The target is the bacterial bifunctional riboflavin kinase/FMN adenylyltransferase.

Target sequence: MAGPPYRVSGTVVQGDGRGRRIGFPTANLETWPRQVLPANGVYACWAGLADRAAPHPAVVNIGVRPTFGGQSMTVEAHLIHFAGDLYGQTLALDFVQRLRGEQRFAGIEALVAQIANDREAAQQTLASL

Starting nanobody, numbered sequentially along the chain: QVQLVESGGGLVQAGDSLRLSCAASGRTSSSPEMAWFRQAPGKEREFVAAIIWAIDYTYYADSVRGRFTISKDNAKNTVNLRMNSLKSEDTAIYYCAAATEFLESGYYPPEEYNYWGQGTQVTVSS

Predicted complex (target, then binder):
């Protein structure tokens, strides 16, 4: 693989709690209007924490949310099998592979099943490096 | 099919409160997303608030956060919008909308909603 991985760094901010409500807690990174981000979608990433030497595997969603007068980009990272509160910490995400584009779901069960598949796919991708 | 009927609109004074209701009839999905939009004269329809029914997750446009509250009533199969501290800028036709699917990222432009009510007028005078 040529070149260094693409990295996005940011402070973990208070999100809307959606991931926690469905059993996949996420760290929401603060973003800014001119920030260059990967295309919308779900990615396998390595997550770097300031207080740890080894990166942690993550599934990251790049999406959008409506705001006053427009839209803003969102970066939501689910650290796989991670326990702990990341609020206020700096998280560095190295993007390894896009797993899929954004999808629509008819119910919460379908969303939960897809996230479980994404987690497994991310683990397989990251383990093959 | 879902049919949506809004009620509760009217003429109020700035600073007043008003409660809109949206009665849903027909089939609902296991986790419908219900929303309120509004359209002021000469402007495009804009998002106000939404709720994902099954998990009681709510979110709001910045212009109404802290003043408006979206909620559900399972017994009546309604979605309500309590509007406090109303301003003249809140004058609009308010529409209830429903989607049988929801976007993973939470972005909800009007074209993502499958069903719409006919609207209820809210007029806020100074």
């Amino acid at each position: 693989m040529a070149g260094p991985p693409y990295r996005v760094s940011g402070t973990v901010v208070q999100g809307d709690g959606r991931g926690r409500r469905i059993g996949f807690p996420t760290a929401n990174l603060e973003t800014w209007p001119r920030q260059v981000l990967p295309a919308n979608g779900v990615y396998a990433c390595w997550a770097g924490l300031a207080d740890r030497a080894a990166p942690h595997p993550a599934v990251v969603n790049i999406g959008v949310r409506p705001t006053f007068g427009g839209q803003s980009m969102t970066v939501e990272a689910h650290l796989i099998h991670f326990a702990g509160d990341l609020y206020g910490q700096t998280l560095a995400l190295d993007f390894v592979q896009r797993l899929r584009g954004e999808q629509r779901f008819a119910g919460i069960e379908a969303l939960v099943a897809q996230i479980a598949n994404d987690r497994e796919a991310a683990q397989q991708t990251l383990a093959s490096l | 099919q879902v049919q949506l009927v809004e009620s509760g609109g009217g003429l109020v004074q700035a600073g007043d409160s008003l409660r809109l209701s949206c009665a849903a009839s027909g089939r609902t999905s296991s986790s419908p997303e219900m929303a309120w939009f509004r359209q002021a004269p000469g402007k495009e329809r804009e998002f106000v608030a939404a709720i994902i029914w099954a998990i009681d997750y709510t979110y709001y446009a910045d212009s109404v956060r802290g003043r408006f509250t979206i909620s559900k009533d399972n017994a009546k199969n309604t979605v309500n919008l309590r509007m406090n501290s109303l301003k003249s800028e809140d004058t609009a036709i308010y529409y209830c909308a429903a989607a049988t699917e929801f976007l993973e990222s939470g972005y909800y432009p009007p074209e993502e909603y499958n069903y719409w009510g006919q609207g209820t007028q809210v007029t806020v005078s100074s």

All structures and binding effects here are computed predictions, not measurements.

Problem: The starting binder has no reliable pose, so its contacts are unknown. Would changing its CDR3 glutamate 104 to tyrosine help or hurt the predicted interaction?

Solution: Hurt. Trading the charge for an aromatic ring leaves the pose uncertain, with no contacts to explain the decline.

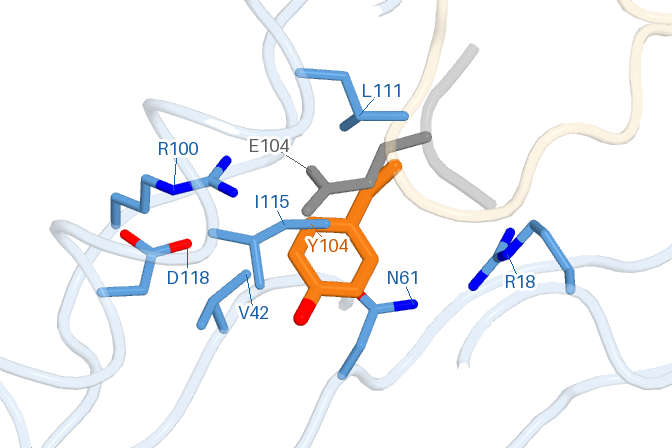
Glutamate 104 to tyrosine near target Arg100 and Leu111, with the old side chain gray, the new one orange and target residues blue. In every panel, a dashed line is a polar contact in that particular model; the text follows the consensus of the predictions, so the two can differ.

Problem: Might a CDR3 variant with phenylalanine 102 to arginine, glutamate 104 to aspartate and serine 105 to threonine be expected to bind more poorly?

Solution: Yes, poorer binding is expected. No clear pose emerges, and no single edit can be blamed.

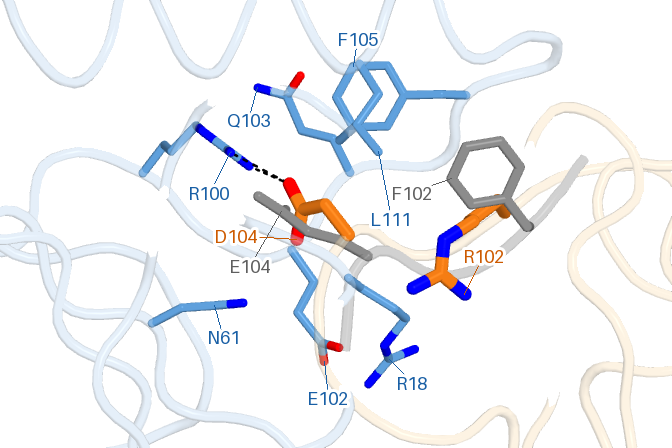
Glutamate 104 to aspartate and phenylalanine 102 to arginine, with target Arg100 and Phe105.

Problem: Would ordering phenylalanine 102 to tryptophan, glutamate 104 to glutamine and serine 105 to phenylalanine give me a better predicted binder?

Solution: No, a worse one. The bulkier, less acidic CDR3 still finds no dependable placement.

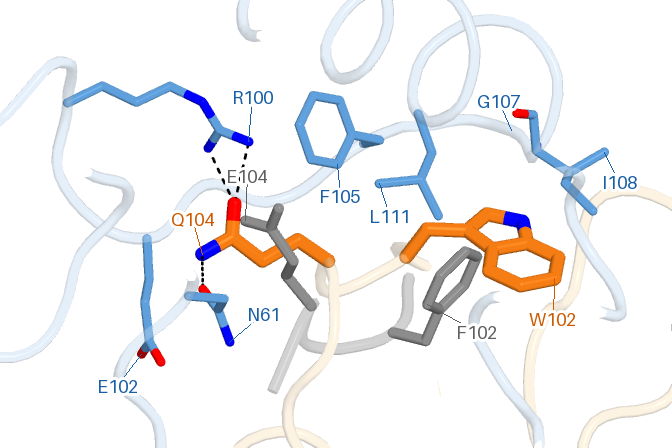
Glutamate 104 to glutamine and phenylalanine 102 to tryptophan, with target Arg100 and Phe105.

Problem: Could you assess whether tyrosine 57 to arginine in CDR2, with glutamate 101 to serine and phenylalanine 102 to tyrosine in CDR3, makes a better or worse binder?

Solution: A worse one, by prediction, again without a pose to interpret. The starting design remains the incumbent, the best so far.

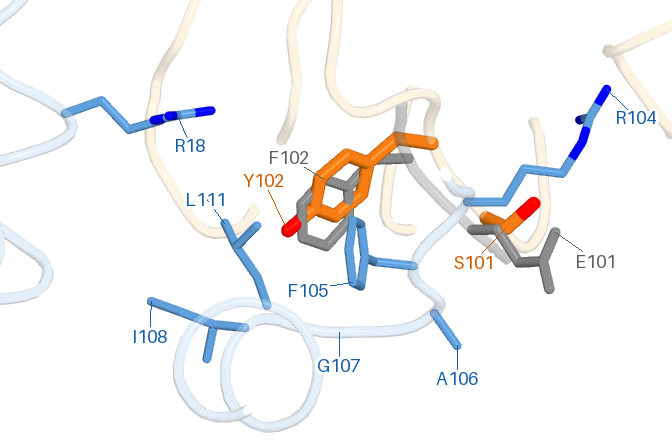
Phenylalanine 102 to tyrosine and glutamate 101 to serine, with target Arg104 and Phe105.

Problem: Does alanine 54 to glutamate, in CDR2, disrupt predicted association with the target?

Solution: No, association is promoted, and this becomes the incumbent. A credible pose appears, with binder Glu54 resting against target Ile108 and hydrogen bonding to its backbone. Ile108 lies where a loop enters a helix, so the carboxylate probably satisfies an exposed backbone amide, which alanine's side chain cannot do.

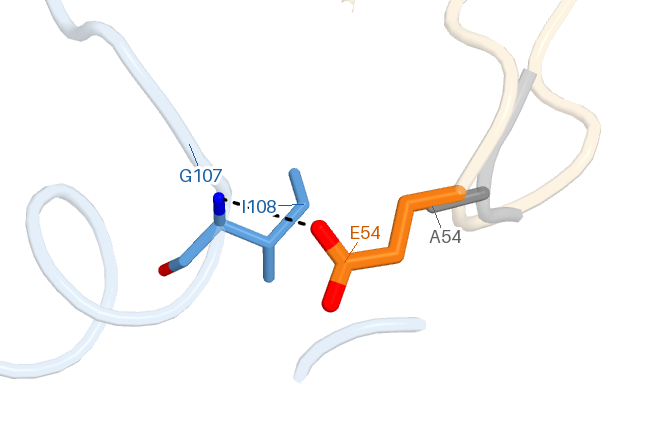
Alanine 54 to glutamate, with target Gly107 and Ile108.

Problem: Consider glutamate 101 to serine alone. This CDR3 glutamate lies against target loop residues Arg104, Phe105 and Ala106. Does the edit raise, lower or preserve predicted binding?

Solution: Preserves it. Serine keeps only the Arg104 contact, suggesting that the longer side chain adds little. The incumbent stays.

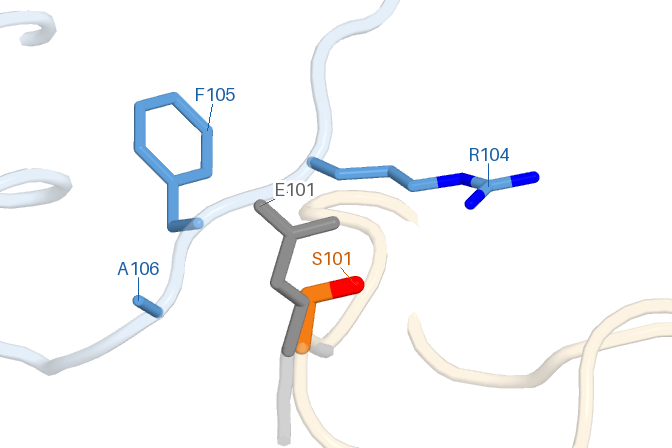
Glutamate 101 to serine, with target Arg104, Phe105 and Ala106.

Problem: In CDR3, Tyr107 rests on target Pro66. Would tyrosine 107 to tryptophan help or hurt the modelled interaction?

Solution: Neither, really. The larger ring keeps Pro66 and also reaches target Arg65, apparently to no advantage, so tyrosine stays.

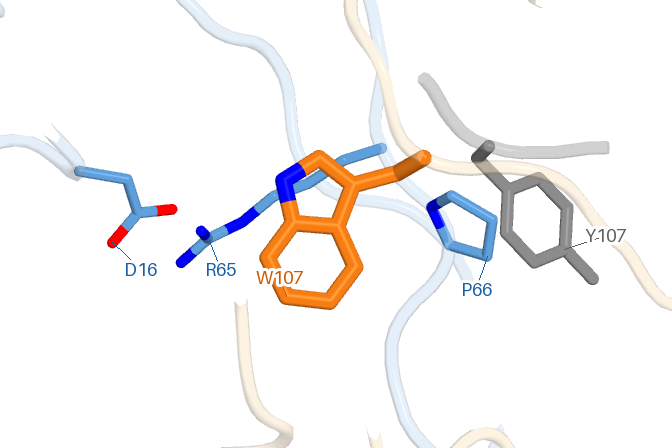
Tyrosine 107 to tryptophan, with target Arg65 and Pro66.

Problem: Binder Ile55, in CDR2, touches target Ile108 and hydrogen bonds through its backbone to Arg21. Binder Leu103 touches target Glu102. Binder Glu104 forms a salt bridge with target Arg100 and backbone hydrogen bonds with Arg18 and Gln103, packs against Glu102, Phe105 and Leu111, and lies near the like-charged Asp118. Might isoleucine 55 to valine, leucine 103 to valine and glutamate 104 to lysine be expected to weaken binding?

Solution: Yes, much poorer binding is expected, and the pose becomes unreliable. Placing a positive charge by target Arg100 is a plausible cause, though the shorter valines may contribute.

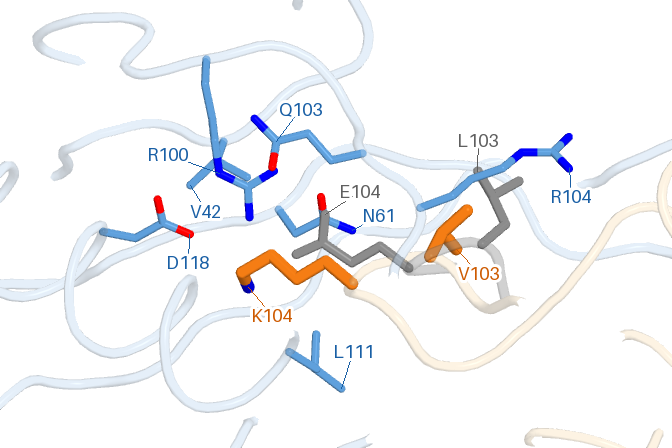
Glutamate 104 to lysine and leucine 103 to valine, with target Arg100 and Gln103.

Problem: Binder Tyr107 still sits on target Pro66. Would ordering tyrosine 107 to isoleucine give me a better binder than I have now?

Solution: No, a predicted equivalent, so the incumbent stands. Isoleucine also covers Pro66, suggesting that nonpolar surface suffices there, aromatic or not.

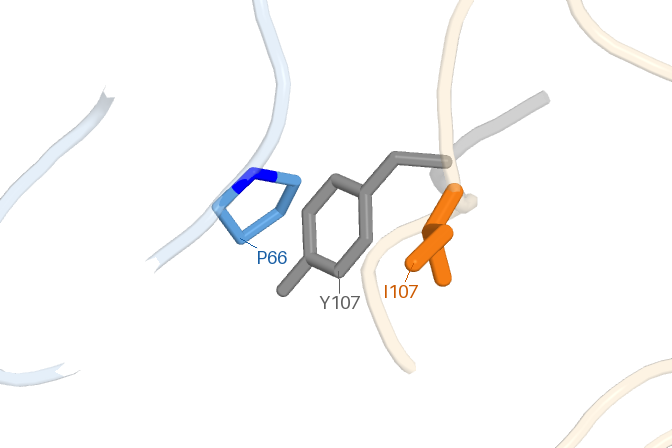
Tyrosine 107 to isoleucine, with target Pro66.

Problem: Binder Pro32, in CDR1, touches target Ala106. Binder Tyr57 hydrogen bonds to target Asp16 and packs against it and Arg18, while binder Tyr107 covers target Pro66. Can you judge whether proline 32 to leucine, tyrosine 57 to phenylalanine and tyrosine 107 to glutamate make a better or worse binder?

Solution: A worse binder is predicted, with no trustworthy pose. Removing the hydroxyl at 57 or putting a charge against target Pro66 could be responsible, but no edit is isolated.

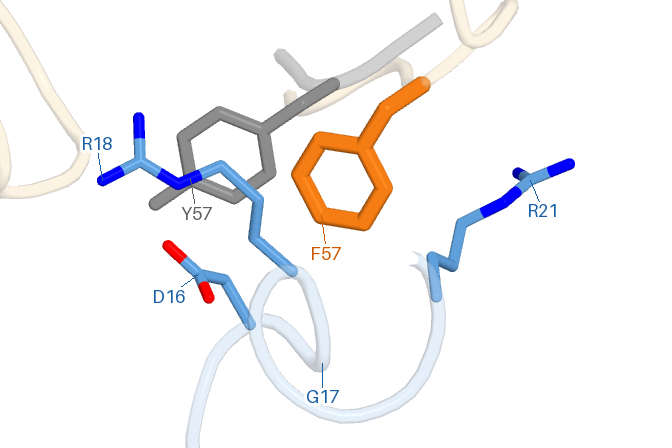
Tyrosine 57 to phenylalanine, with target Asp16 and Arg18.

Problem: In CDR3, Gly106 only grazes target Arg18. Does glycine 106 to proline disrupt modelled association?

Solution: Yes, association is disrupted and the pose turns uncertain. With so little contact to lose, the likelier cause is that the loop needs a backbone shape proline cannot adopt.

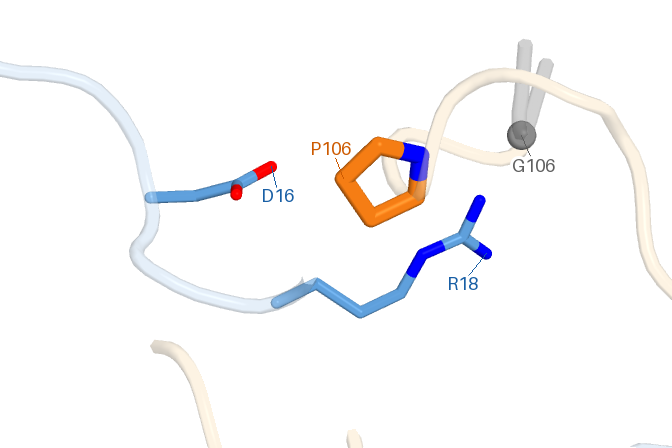
Glycine 106 to proline, with target Asp16 and Arg18.

Problem: Consider phenylalanine 102 to proline. The binder's ring nestles among target Phe105, Gly107, Ile108 and Leu111, and its backbone hydrogen bonds to that of Phe105. Does the edit raise, lower or preserve predicted binding?

Solution: Lowers it sharply, leaving no convincing pose. Proline lacks both the large ring and a backbone amide hydrogen, so it probably compromises packing and backbone pairing together.

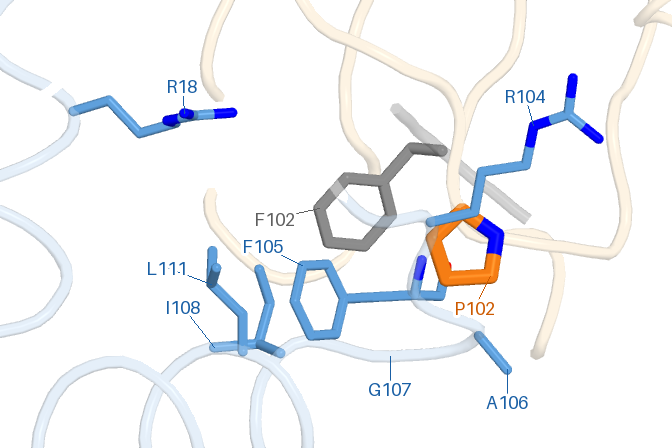
Phenylalanine 102 to proline, laid onto the earlier design's pose, with target Phe105, Ile108 and Leu111.

Problem: Binder Ile55 and Phe102 both touch target Ile108, and binder Ser105 hydrogen bonds to target Glu102 through backbone and side chain. Would isoleucine 55 to tryptophan, phenylalanine 102 to valine and serine 105 to tryptophan help or hurt the predicted interaction?

Solution: Hurt, badly, and no firm pose remains. Valine may underfill the hydrophobic patch while the tryptophans crowd their neighbors, but these effects cannot be separated.

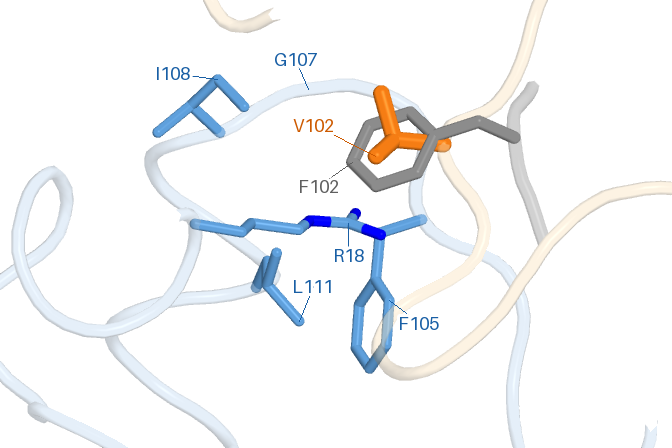
Phenylalanine 102 to valine, with target Phe105, Ile108 and Leu111.

Problem: Binder Tyr57 lies against target Arg18 and Asp16, hydrogen bonding to the latter. Might the tyrosine 57 to tryptophan variant be expected to bind more poorly?

Solution: No, it is predicted to bind better and becomes the incumbent. Trp57 gives up Asp16 and packs against target Arg18, Ile22 and Leu111, all in helices. The broader ring probably buries more nonpolar surface. Binder Thr58 and Tyr59 also gain contacts with Arg18. Meanwhile, binder Glu104 loses its contacts with target Arg18 and Leu111 but escapes the nearby negative charge of Asp118.

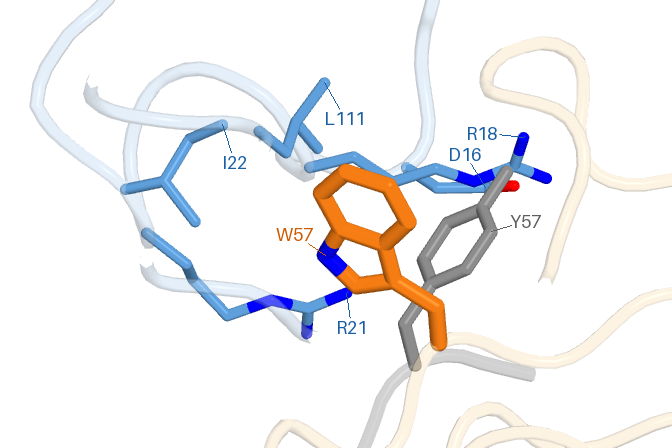
Tyrosine 57 to tryptophan, with target Asp16, Arg18, Ile22 and Leu111.

Problem: In CDR3, Tyr108 just brushes target Arg104. Would ordering tyrosine 108 to serine give me a better binder?

Solution: Yes, a better predicted binder, and the new incumbent. Ser108 hydrogen bonds to Arg104, which also gains a backbone hydrogen bond from binder Glu101 and packing from binder Glu112. The small side chain seems to let the arginine settle against CDR3.

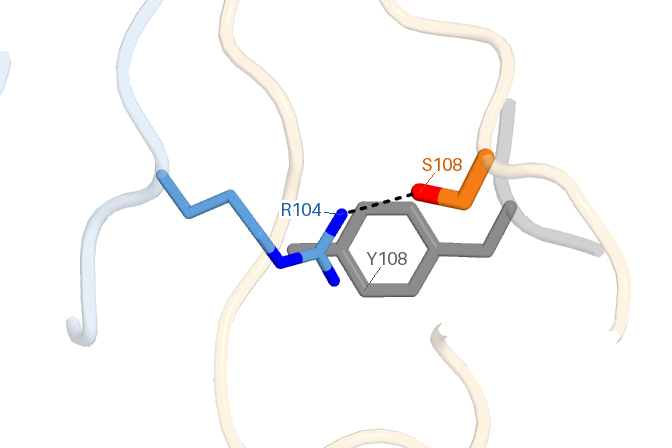
Tyrosine 108 to serine, with target Arg104.

Problem: In CDR3, Glu112 packs against target Arg104 and forms a salt bridge with it. Could you assess whether glutamate 112 to aspartate makes a better or worse binder?

Solution: Neither; predicted binding stays comparable and the incumbent holds. Aspartate keeps both interactions, so the extra length appears unnecessary.

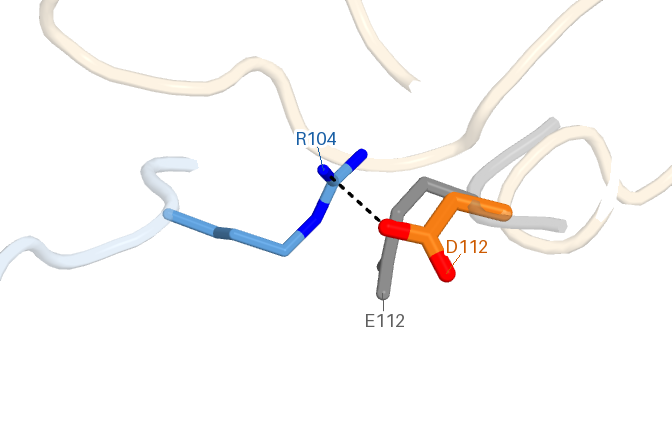
Glutamate 112 to aspartate, with target Arg104.

Problem: Binder Pro32 touches target Ala106. Binder Glu101 lies along target Arg104, Phe105 and Ala106, its backbone hydrogen bonding to Arg104, and binder Glu112 pairs with that arginine. Do proline 32 to lysine, glutamate 101 to serine and glutamate 112 to serine disrupt predicted association?

Solution: No, association is promoted, and all three are kept. Lys32 still touches Ala106, Ser101 adds a side-chain hydrogen bond to Arg104, and Ser112 hardly reaches it. Binder Glu33 now supplies the salt bridge, while binder Ile55 and Leu103 regain contacts with target Arg21 and Glu102, respectively. The polar network around Arg104 may be better arranged, but no single edit earns the credit.

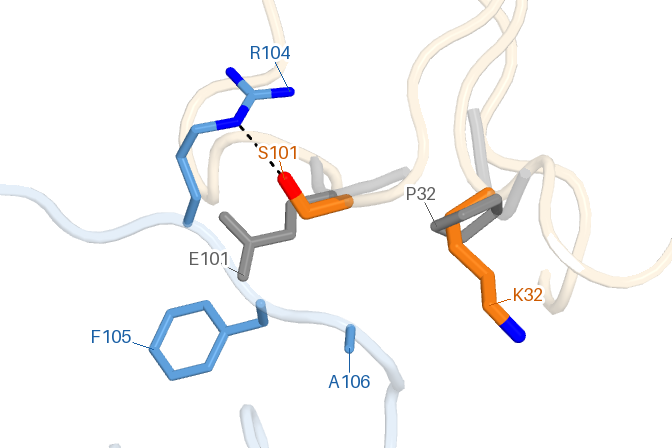
Glutamate 101 to serine and proline 32 to lysine, with target Arg104 and Ala106.

This is the best design overall, predicted to bind far better than the start, with a moderately confident interface. It carries Lys32, Glu54, Trp57, Ser101, Ser108 and Ser112.

Final sequence: QVQLVESGGGLVQAGDSLRLSCAASGRTSSSKEMAWFRQAPGKEREFVAAIIWEIDWTYYADSVRGRFTISKDNAKNTVNLRMNSLKSEDTAIYYCAAATSFLESGYSPPESYNYWGQGTQVTVSS

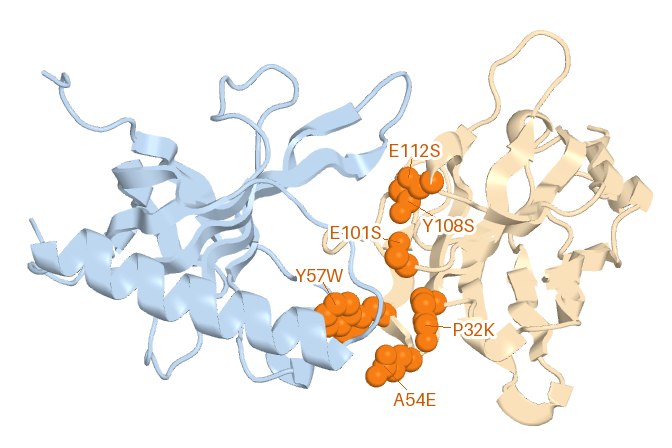
The final complex, with the target pale blue, the binder pale orange and side chains that differ from the start as orange spheres.

Against this target, the predictions favor large aromatics on the hydrophobic patch: binder Phe102 against target Phe105, Ile108 and Leu111, and binder Trp57 against target Arg18, Ile22 and Leu111. Beside them, they favor glutamate at binder position 54 to meet the backbone of target Ile108.

The target's arginines appear to want polar partners. Arg100 pairs with binder Glu104, and every variant replacing that glutamate fares worse. Arg104 suits small hydrogen-bonding residues at binder positions 101 and 108, plus an acid, finally Glu33. Binder position 107 is more forgiving, covering target Pro66 about equally well with tyrosine, tryptophan or isoleucine.

The predictions argue against proline at binder positions 102 and 106, and against a bulky tyrosine at 108. Less certainly, since these come only in combination, they discourage valine at 102, lysine at 104 and large aromatics at 105.